Engineer: The site on this cysteine hydrolase, from an unclassified Candidatus Margulisiibacteriota bacterium, is mostly loops, with lysines and arginines lying beside hydrophobic side chains. How does a nanobody accommodate both kinds of chemistry?

The target is: MDLKKKNTALLIIDVQIGLFRKKTPIYSELELLKNITTLITRSRTANIPIIFVQHSNKSRLIEDSDDWQIHPQLACQSSDVFIRKQHGSAFEETSLQNELDQKQISTLVITGIVTHGCVRATCYDAIKLGYEVVLAQDAHSGFNQDDGVYIEEWNAKFAAENIVLMPTESIYNLL

The starting nanobody is: QVQLQESGGGLVQAGGSLRLSCAASGNINLDDESGWYRQAPGKEREFVAAIDDEGITTYADSVKGRFTISRDNAKNTVYLQMNSLKPEDTAVYYCASEFSFYWGQGTQVTVSS

Folding the sequences together gives this model.
């Protein structure tokens, strides 16, 4: 995969304060945040558009509440793209595809939480819509505290679905 | 393999009660944030109730005071107790865990006037 020759965007799914305040922690949350921040920093120097997706619901993630806000470690900027969603896929009933079309994006580097939920739904919709999907294999997670078995099993399932799996370090070097 | 199985629906007269159950199998854990949604014919799916990992509950205004969500973590099961049912509560009811977005077949609730 040669990401330098592709019109690429970084997509960060649902990395919101409220999900880091739950009783069960995000598996490897410090490494997750470090990997996402690494890709954000690299994307800024490479002029790669960064898209933050924020999920809202009627419980913990009430739109515009403190819990709904993007995790402050991600250091988002007003020039970044912000997508609000209420469904699993970041494409469903949102402006995401229009934003991507305006920037002529054909390749998505996807990160975020949770692996089997919004990350999965968004990856599958992106493939269906004709995007190339690179999933940062160590920059998505969930709440399963099983020594990483959940993440490894889902990475294998994603690989079978035309989703390109790469470690954050490899993606960093190819941007 | 992931399954969400709703049950407990049926036909009931206005003012009556029903209790819905949602059981999950596979790698879906309902002791996270989970809830109930409903969809009437020709309408968009709407939020009904949710319970988070700390047991804090949230309800749509239209059902507050009449419906009670609860969870049994040992059975990986979420319940919706529906009291004082009204014809406008007629819908297919679905359970979901937050961020899984798997939808089963749902369970039909029909409230006759």
């Amino acid at each position: 995969m040669d990401l330098k020759k592709k019109n690429t965007a970084l997509l960060i799914i649902d990395v919101q304060i409220g999900l880091f305040r739950k009783k069960t922690p995000i598996y490897s949350e410090l490494e997750l945040l470090k990997n996402i921040t690494t890709l954000i920093t690299r994307s800024r120097t490479a002029n790669i558009p960064i898209i933050f997706v924020q999920h809202s619901n009627k419980s913990r993630l009430i739109e515009d509440s403190d819990d709904w806000q993007i995790h402050p470690q991600l250091a988002c900027q007003s020039s970044d793209v912000f997508i609000r969603k209420q469904h699993g896929s970041a494409f469903e009933e949102t402006s995401l595809q229009n934003e991507l079309d305006q920037k002529q994006i054909s390749t998505l580097v996807i990160t975020g939480i949770v692996t089997h939920g919004c990350v999965r739904a968004t990856c599958y919709d992106a493939i269906k819509l004709g995007y190339e999907v690179v999933l940062a294999q160590d920059a998505h997670s969930g709440f399963n505290q099983d020594d990483g078995v959940y993440i490894e099993e889902w990475n294998a399932k994603f690989a079978a679905e035309n989703i390109v799996l790469m470690p954050t370090e490899s993606i960093y070097n190819l941007l | 393999q992931v399954q969400l199985q709703e049950s407990g629906g049926g036909l009931v007269q206005a003012g009556g009660s029903l209790r819905l159950s949602c059981a999950a199998s596979g790698n879906i854990n309902l002791d996270d944030e989970s809830g109930w949604y409903r969809q009437a014919p020709g309408k968009e799916r709407e939020f009904v109730a949710a319970i988070d990992d700390e047991g804090i509950t949230t309800y749509a205004d239209s059902v507050k005071g009449r419906f009670t969500i609860s969870r049994d973590n040992a059975k990986n099961t979420v319940y919706l107790q529906m009291n004082s049912l009204k014809p406008e509560d007629t819908a297919v009811y679905y359970c979901a865990s937050e961020f899984s977005f798997y939808w089963g077949q749902g369970t039909q609730v029909t409230v006759s006037s």

Analyst: Every structure and outcome here is computed, and none of these binders has been made or tested. Numbering is sequential along each chain, with no antibody scheme.

At the start, the binder's D32 in CDR1 and D52 and D53 in CDR2 form salt bridges within the target's K22/R60 patch. In CDR3, F99 lies against target L19, L61 and V114, and F101 against H55, H87, G88 and C118.

Engineer: Would you expect D53G to help this binder engage the target?

Analyst: No, it should hinder engagement. D53 pairs with target K22 and R60, rests against K22 and K23, and hydrogen-bonds with K23. Glycine removes the charge and may loosen the loop, but the mutant's placement is too uncertain to say which contacts survive.

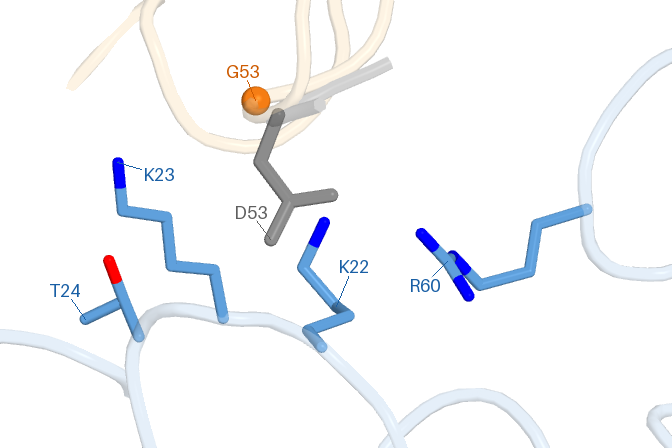
D53G near target K22, K23, T24 and R60, with the old side chain gray, the new one orange and target residues blue. Dashes in these pictures mark polar contacts in a single prediction; the text follows the consensus of the predictions, so the two can differ.

Engineer: Evaluate E54D in CDR2: better binder, worse binder, or equivalent?

Analyst: A better binder, by prediction. E54 only grazes target R21, K23 and R60, whereas D54 forms a salt bridge with R60, and binder D53 gains a hydrogen bond to the T24 backbone. The shorter side chain seems to position the same charge more usefully. This becomes the current lead.

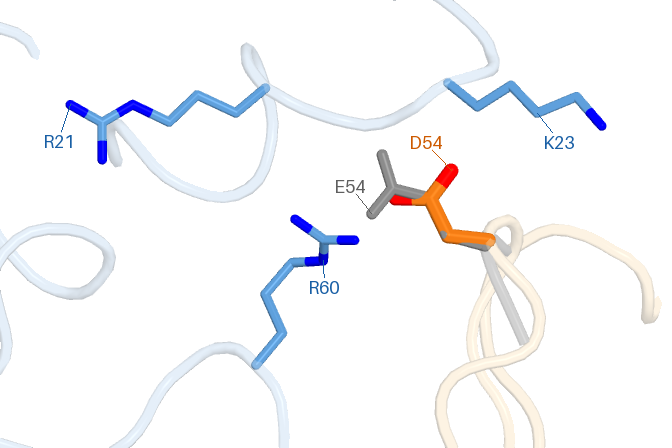
E54D beside target R21, K23 and R60.

Engineer: If we swap in D32P, does the binder hold onto the target any differently?

Analyst: Not really; the predicted hold is about the same. Proline trades a backbone hydrogen bond to target K22 for packing against it, and keeps the contact with F143. Binder E33 gains a salt bridge to K22, while D53 loses its own and D54 loses R60. These shifts may cancel, and the current lead keeps D32.

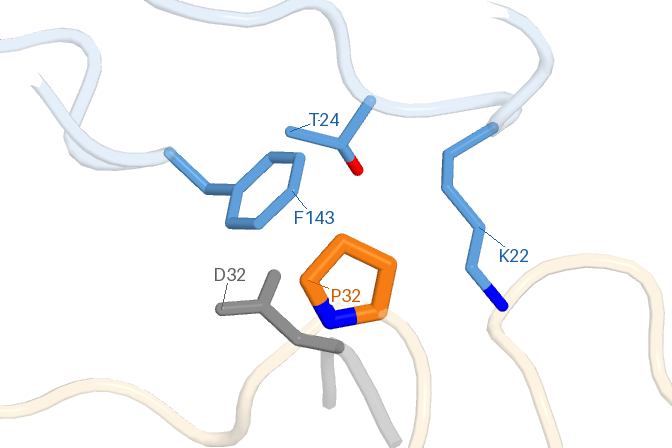
D32P with target K22, T24 and F143.

Engineer: Say what E33D in CDR1 does to the interaction with the target.

Analyst: It tightens the modelled interaction. E33 hydrogen-bonds to target S59; D33 instead lies against R60 and pairs with both it and K22. Binder D32 also forms a salt bridge with K22, though it gives up its backbone bond there and its F143 contact, and D53 loses the T24 bond. Better charge pairing probably outweighs those losses. E33D joins the current lead.

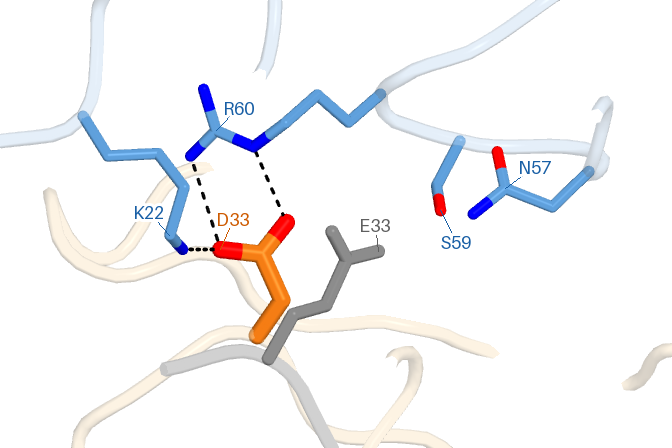
E33D among target K22, N57, S59 and R60.

Engineer: Does D32S favour binding or disfavour it?

Analyst: The prediction disfavours it. The salt bridge to target K22 gives way to a glancing contact, although binder D53 regains the T24 backbone. Proline was tolerated in an earlier lead, so charge may not be essential here; serine perhaps fails because it offers neither charge nor packing. D32 stays.

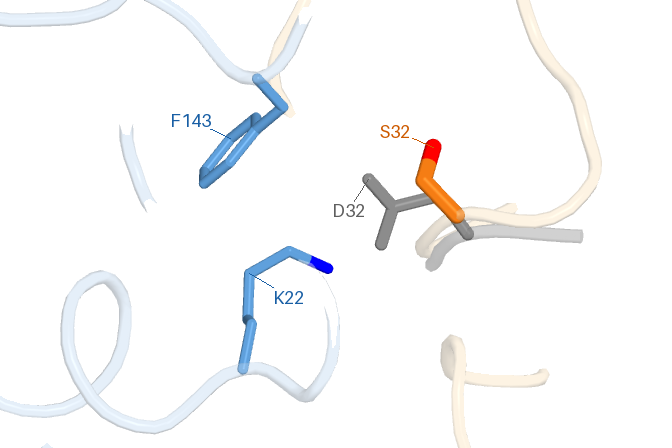
D32S next to target K22 and F143.

Engineer: Is this binder improved by D53S?

Analyst: It appears not; predicted binding worsens. Serine still rests against target K23 but loses the hydrogen bond to its backbone and the salt bridges to K22 and R60. Binder D31 picks up K23, and D32 contacts K22 and T24, apparently without making up the difference. D53 stays.

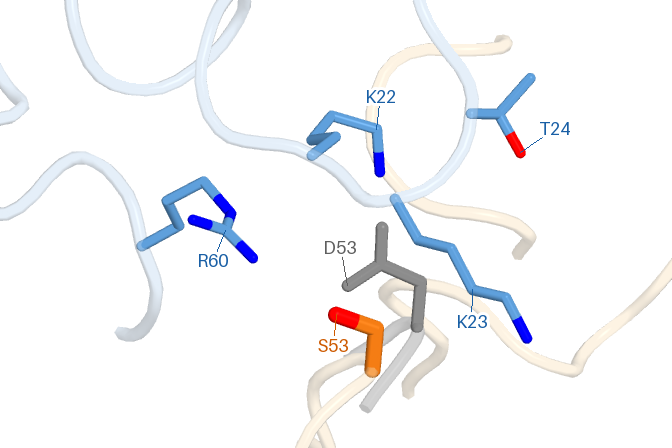
D53S facing target K22, K23, T24 and R60.

Engineer: Would you expect T58V in CDR2 to help engagement?

Analyst: No, engagement seems unaffected in the model. Threonine only brushes target K58 and S59. Valine, similar in shape but nonpolar, settles against S59, while binder D53 stops packing against K22. The exchange looks even, and the current lead keeps T58.

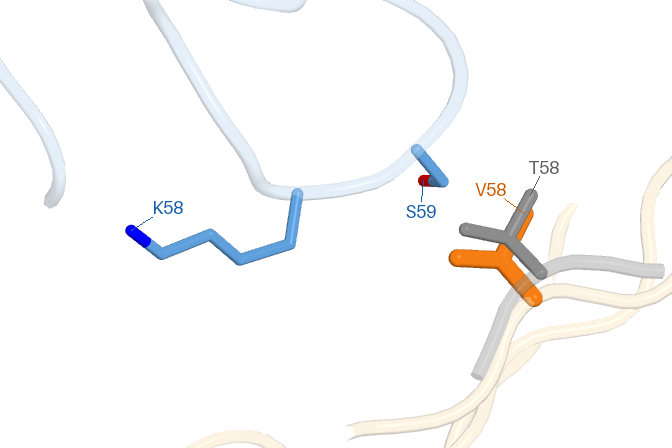
T58V alongside target K58 and S59.

Engineer: Evaluate D33Q: better, worse, or equivalent?

Analyst: A far worse binder, as predicted. Glutamine abandons the salt bridges to target K22 and R60 and hydrogen-bonds to S59, as glutamate did. Binder D32 loses its K22 salt bridge and F99 its R60 contact, although D52 now pairs with K22 and D32 returns to F143. Both longer side chains point to S59, suggesting that this position needs short reach as well as charge. D33 stays.

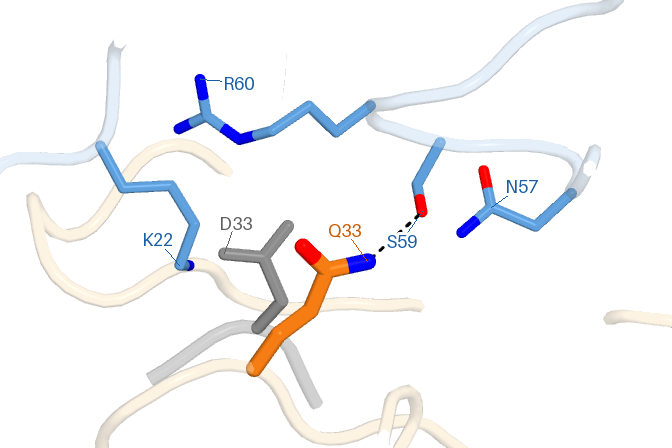
D33Q amid target K22, N57, S59 and R60.

Engineer: If we swap in L30S in CDR1, does the hold change?

Analyst: Yes, it is predicted to hold on better. Neither residue makes a lasting contact with the target, so the effect is presumably indirect, perhaps through loop shape. Binder D31 gains a backbone hydrogen bond to target K22, D53 bonds to the T24 backbone, and T58 meets S59. Meanwhile D32 loses its salt bridge and D33 its packing against R60. L30S is carried forward.

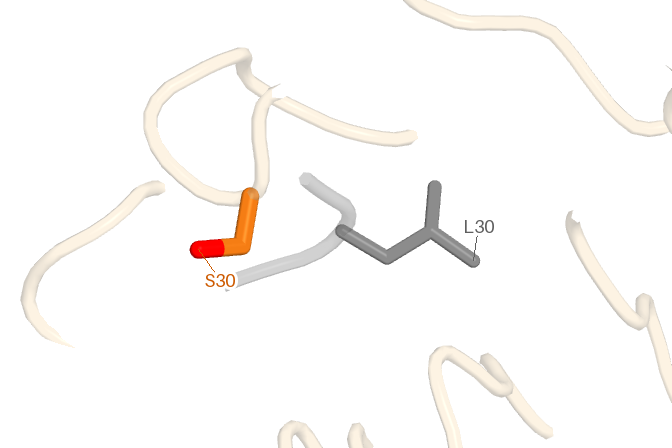
L30S, with no target residue close enough to be drawn.

Engineer: Say what D31Y, next along that loop, does to the interaction.

Analyst: It is computed to tighten it. Tyrosine keeps the backbone bond to target K22 and the packing against T24. It gives up aspartate's hydrogen bond to T24 but reaches F143, and binder D53 now bonds to the T24 side chain. An aromatic ring plausibly suits this less charged surface. D31Y enters the current lead.

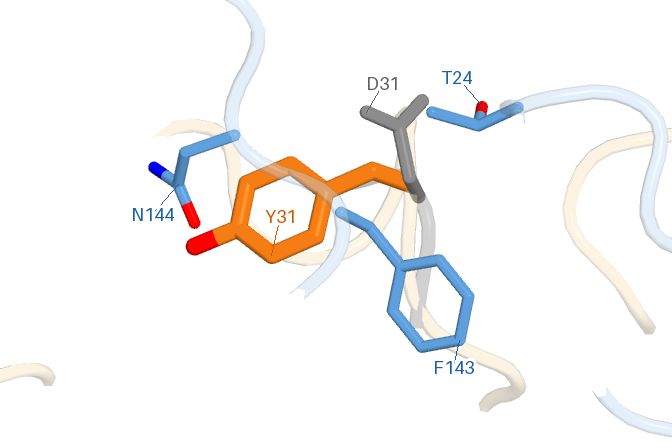
D31Y by target T24, F143 and N144.

Engineer: Does D53N favour binding or disfavour it?

Analyst: It strongly disfavours it in the prediction. Asparagine is close to aspartate in shape but neutral, and a hydrogen bond to target K22 replaces the salt bridges, packing and T24 bonds. Binder D33 also loses its salt bridge to R60, and Y31 shifts from K22 and T24 toward N144. The charge at 53 seems to organise its neighbours too, so D53 stays.

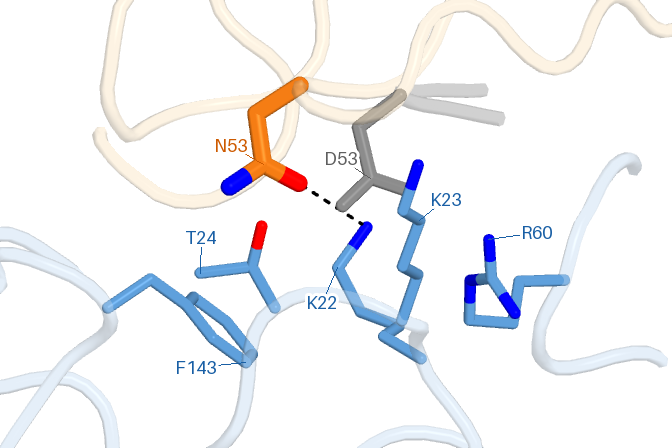
D53N with target K22, K23, T24, R60 and F143.

Engineer: Is this binder improved by Y31F?

Analyst: It appears not; modelled binding worsens. Phenylalanine keeps the contacts with target K22 and T24 but loses F143. Tyrosine's hydroxyl has no evident bonding partner, so the contacts don't explain why removing it has this effect. Y31 stays.

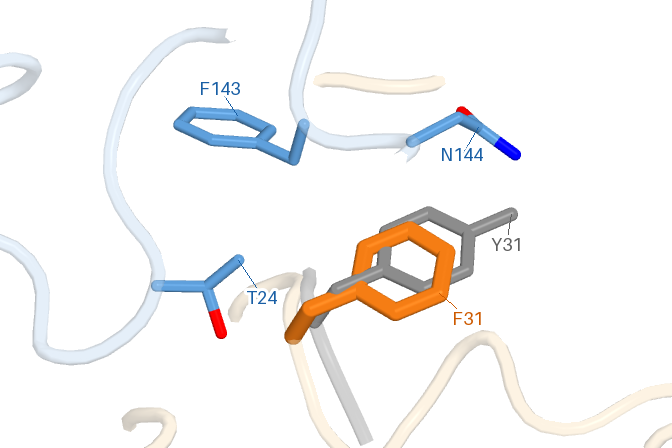
Y31F near target T24, F143 and N144.

Engineer: Would you expect F99L in CDR3 to help engagement?

Analyst: No, it should hinder it. F99 lies against target L19, R60 and L61. Leucine keeps L19 but exchanges the others for K22 and F143, while binder E98 loses its hydrogen bond to N57 and D53 its bond to the T24 side chain. The broad, flat ring probably fills this space better. F99 stays.

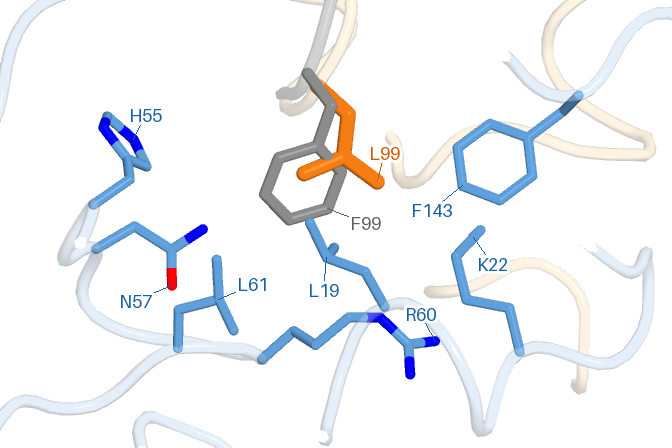
F99L surrounded by target L19, K22, H55, N57, R60, L61 and F143.

Engineer: Evaluate Y31R: better, worse, or equivalent?

Analyst: A worse binder is expected. Arginine still lies against target T24 but loses F143 and the backbone bond to K22. A flexible, positive side chain may be a poor match so near the target's lysines. The current lead keeps Y31.

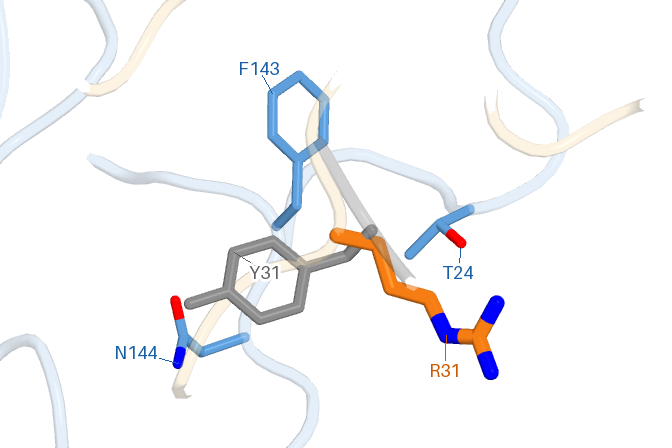
Y31R beside target T24, F143 and N144.

Engineer: If we swap in Y31V/A50S/D53S together, does the binder hold on any differently?

Analyst: Yes, its predicted hold is far weaker. V31 only skims target K22, F143 and N144, and position 50 in CDR2 grazes S59 either way. S53 offers just a hydrogen bond to K22. Binder D52 and D54 gain contacts, but E98 loses N57. D53S was harmful alone and probably contributes, though the shares can't be separated. None is kept.

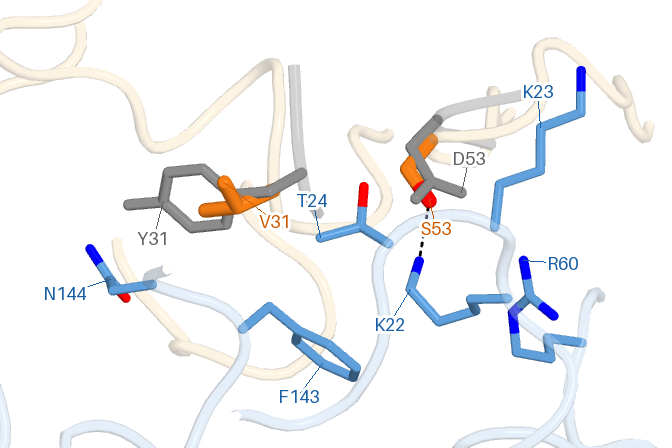
The D53S and Y31V replacements with target K22, K23, T24, R60, F143 and N144.

Engineer: Say what N29I/I56K/F101Q does to the interaction.

Analyst: It tightens the predicted interaction. Positions 29 in CDR1 and 56 in CDR2 make no persistent target contact before or after. In CDR3, Q101 gives up the ring's contacts with target H55 and H87, stays against G88, G117 and C118, and adds a hydrogen bond to the G88 backbone. Binder framework residue F47 loses contact with S59. An amide may suit the exposed backbone around a glycine, but no replacement is isolated, so none can take the credit. All three are carried forward.

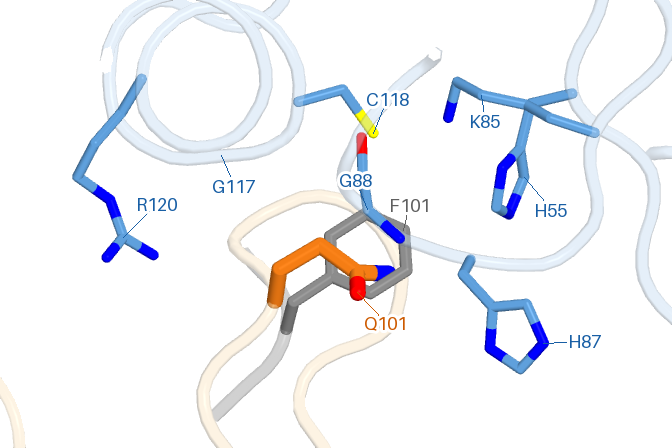
F101Q among target H55, K85, H87, G88, G117, C118 and R120.

Engineer: Which design comes out best overall?

Analyst: That last mutant, carrying N29I/L30S/D31Y/E33D/E54D/I56K/F101Q. It is predicted to bind far better than the start, with a confidently modelled interface.

Its sequence is: QVQLQESGGGLVQAGGSLRLSCAASGNIISYDDSGWYRQAPGKEREFVAAIDDDGKTTYADSVKGRFTISRDNAKNTVYLQMNSLKPEDTAVYYCASEFSQYWGQGTQVTVSS

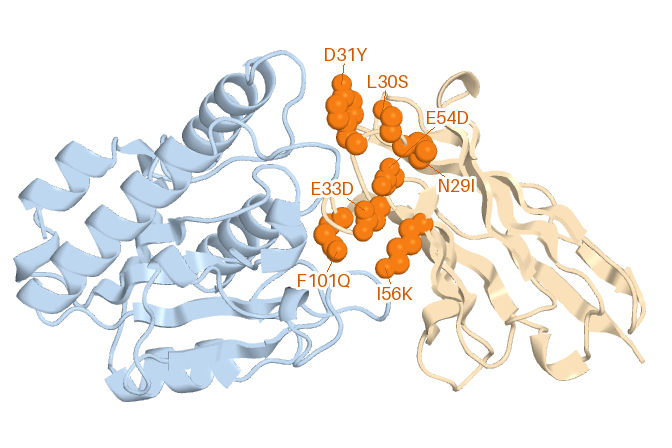
The whole final complex, with the target pale blue, the binder pale orange and side chains that differ from the start as orange spheres.

Engineer: So what does this target want from a binder?

Analyst: The predictions favour short acidic side chains facing target K22 and R60. Binder D33 and D53 pair with both, and D52 adds to R60. Aspartate is also preferred over glutamate at 54, although it ends up resting against K23.

Around that cluster, they favour tyrosine at 31, against target T24, F143 and Q145, and phenylalanine at 99, against L19, H55, R60 and L61. Serine does better than leucine at 30, apparently indirectly. Glutamine at 101 fits by target G88 and C118, though it is supported only in combination.

Avoid neutral side chains at 53, even asparagine, and longer ones at 33. Serine at 32, phenylalanine or arginine at 31, and leucine at 99 are also predicted to weaken binding.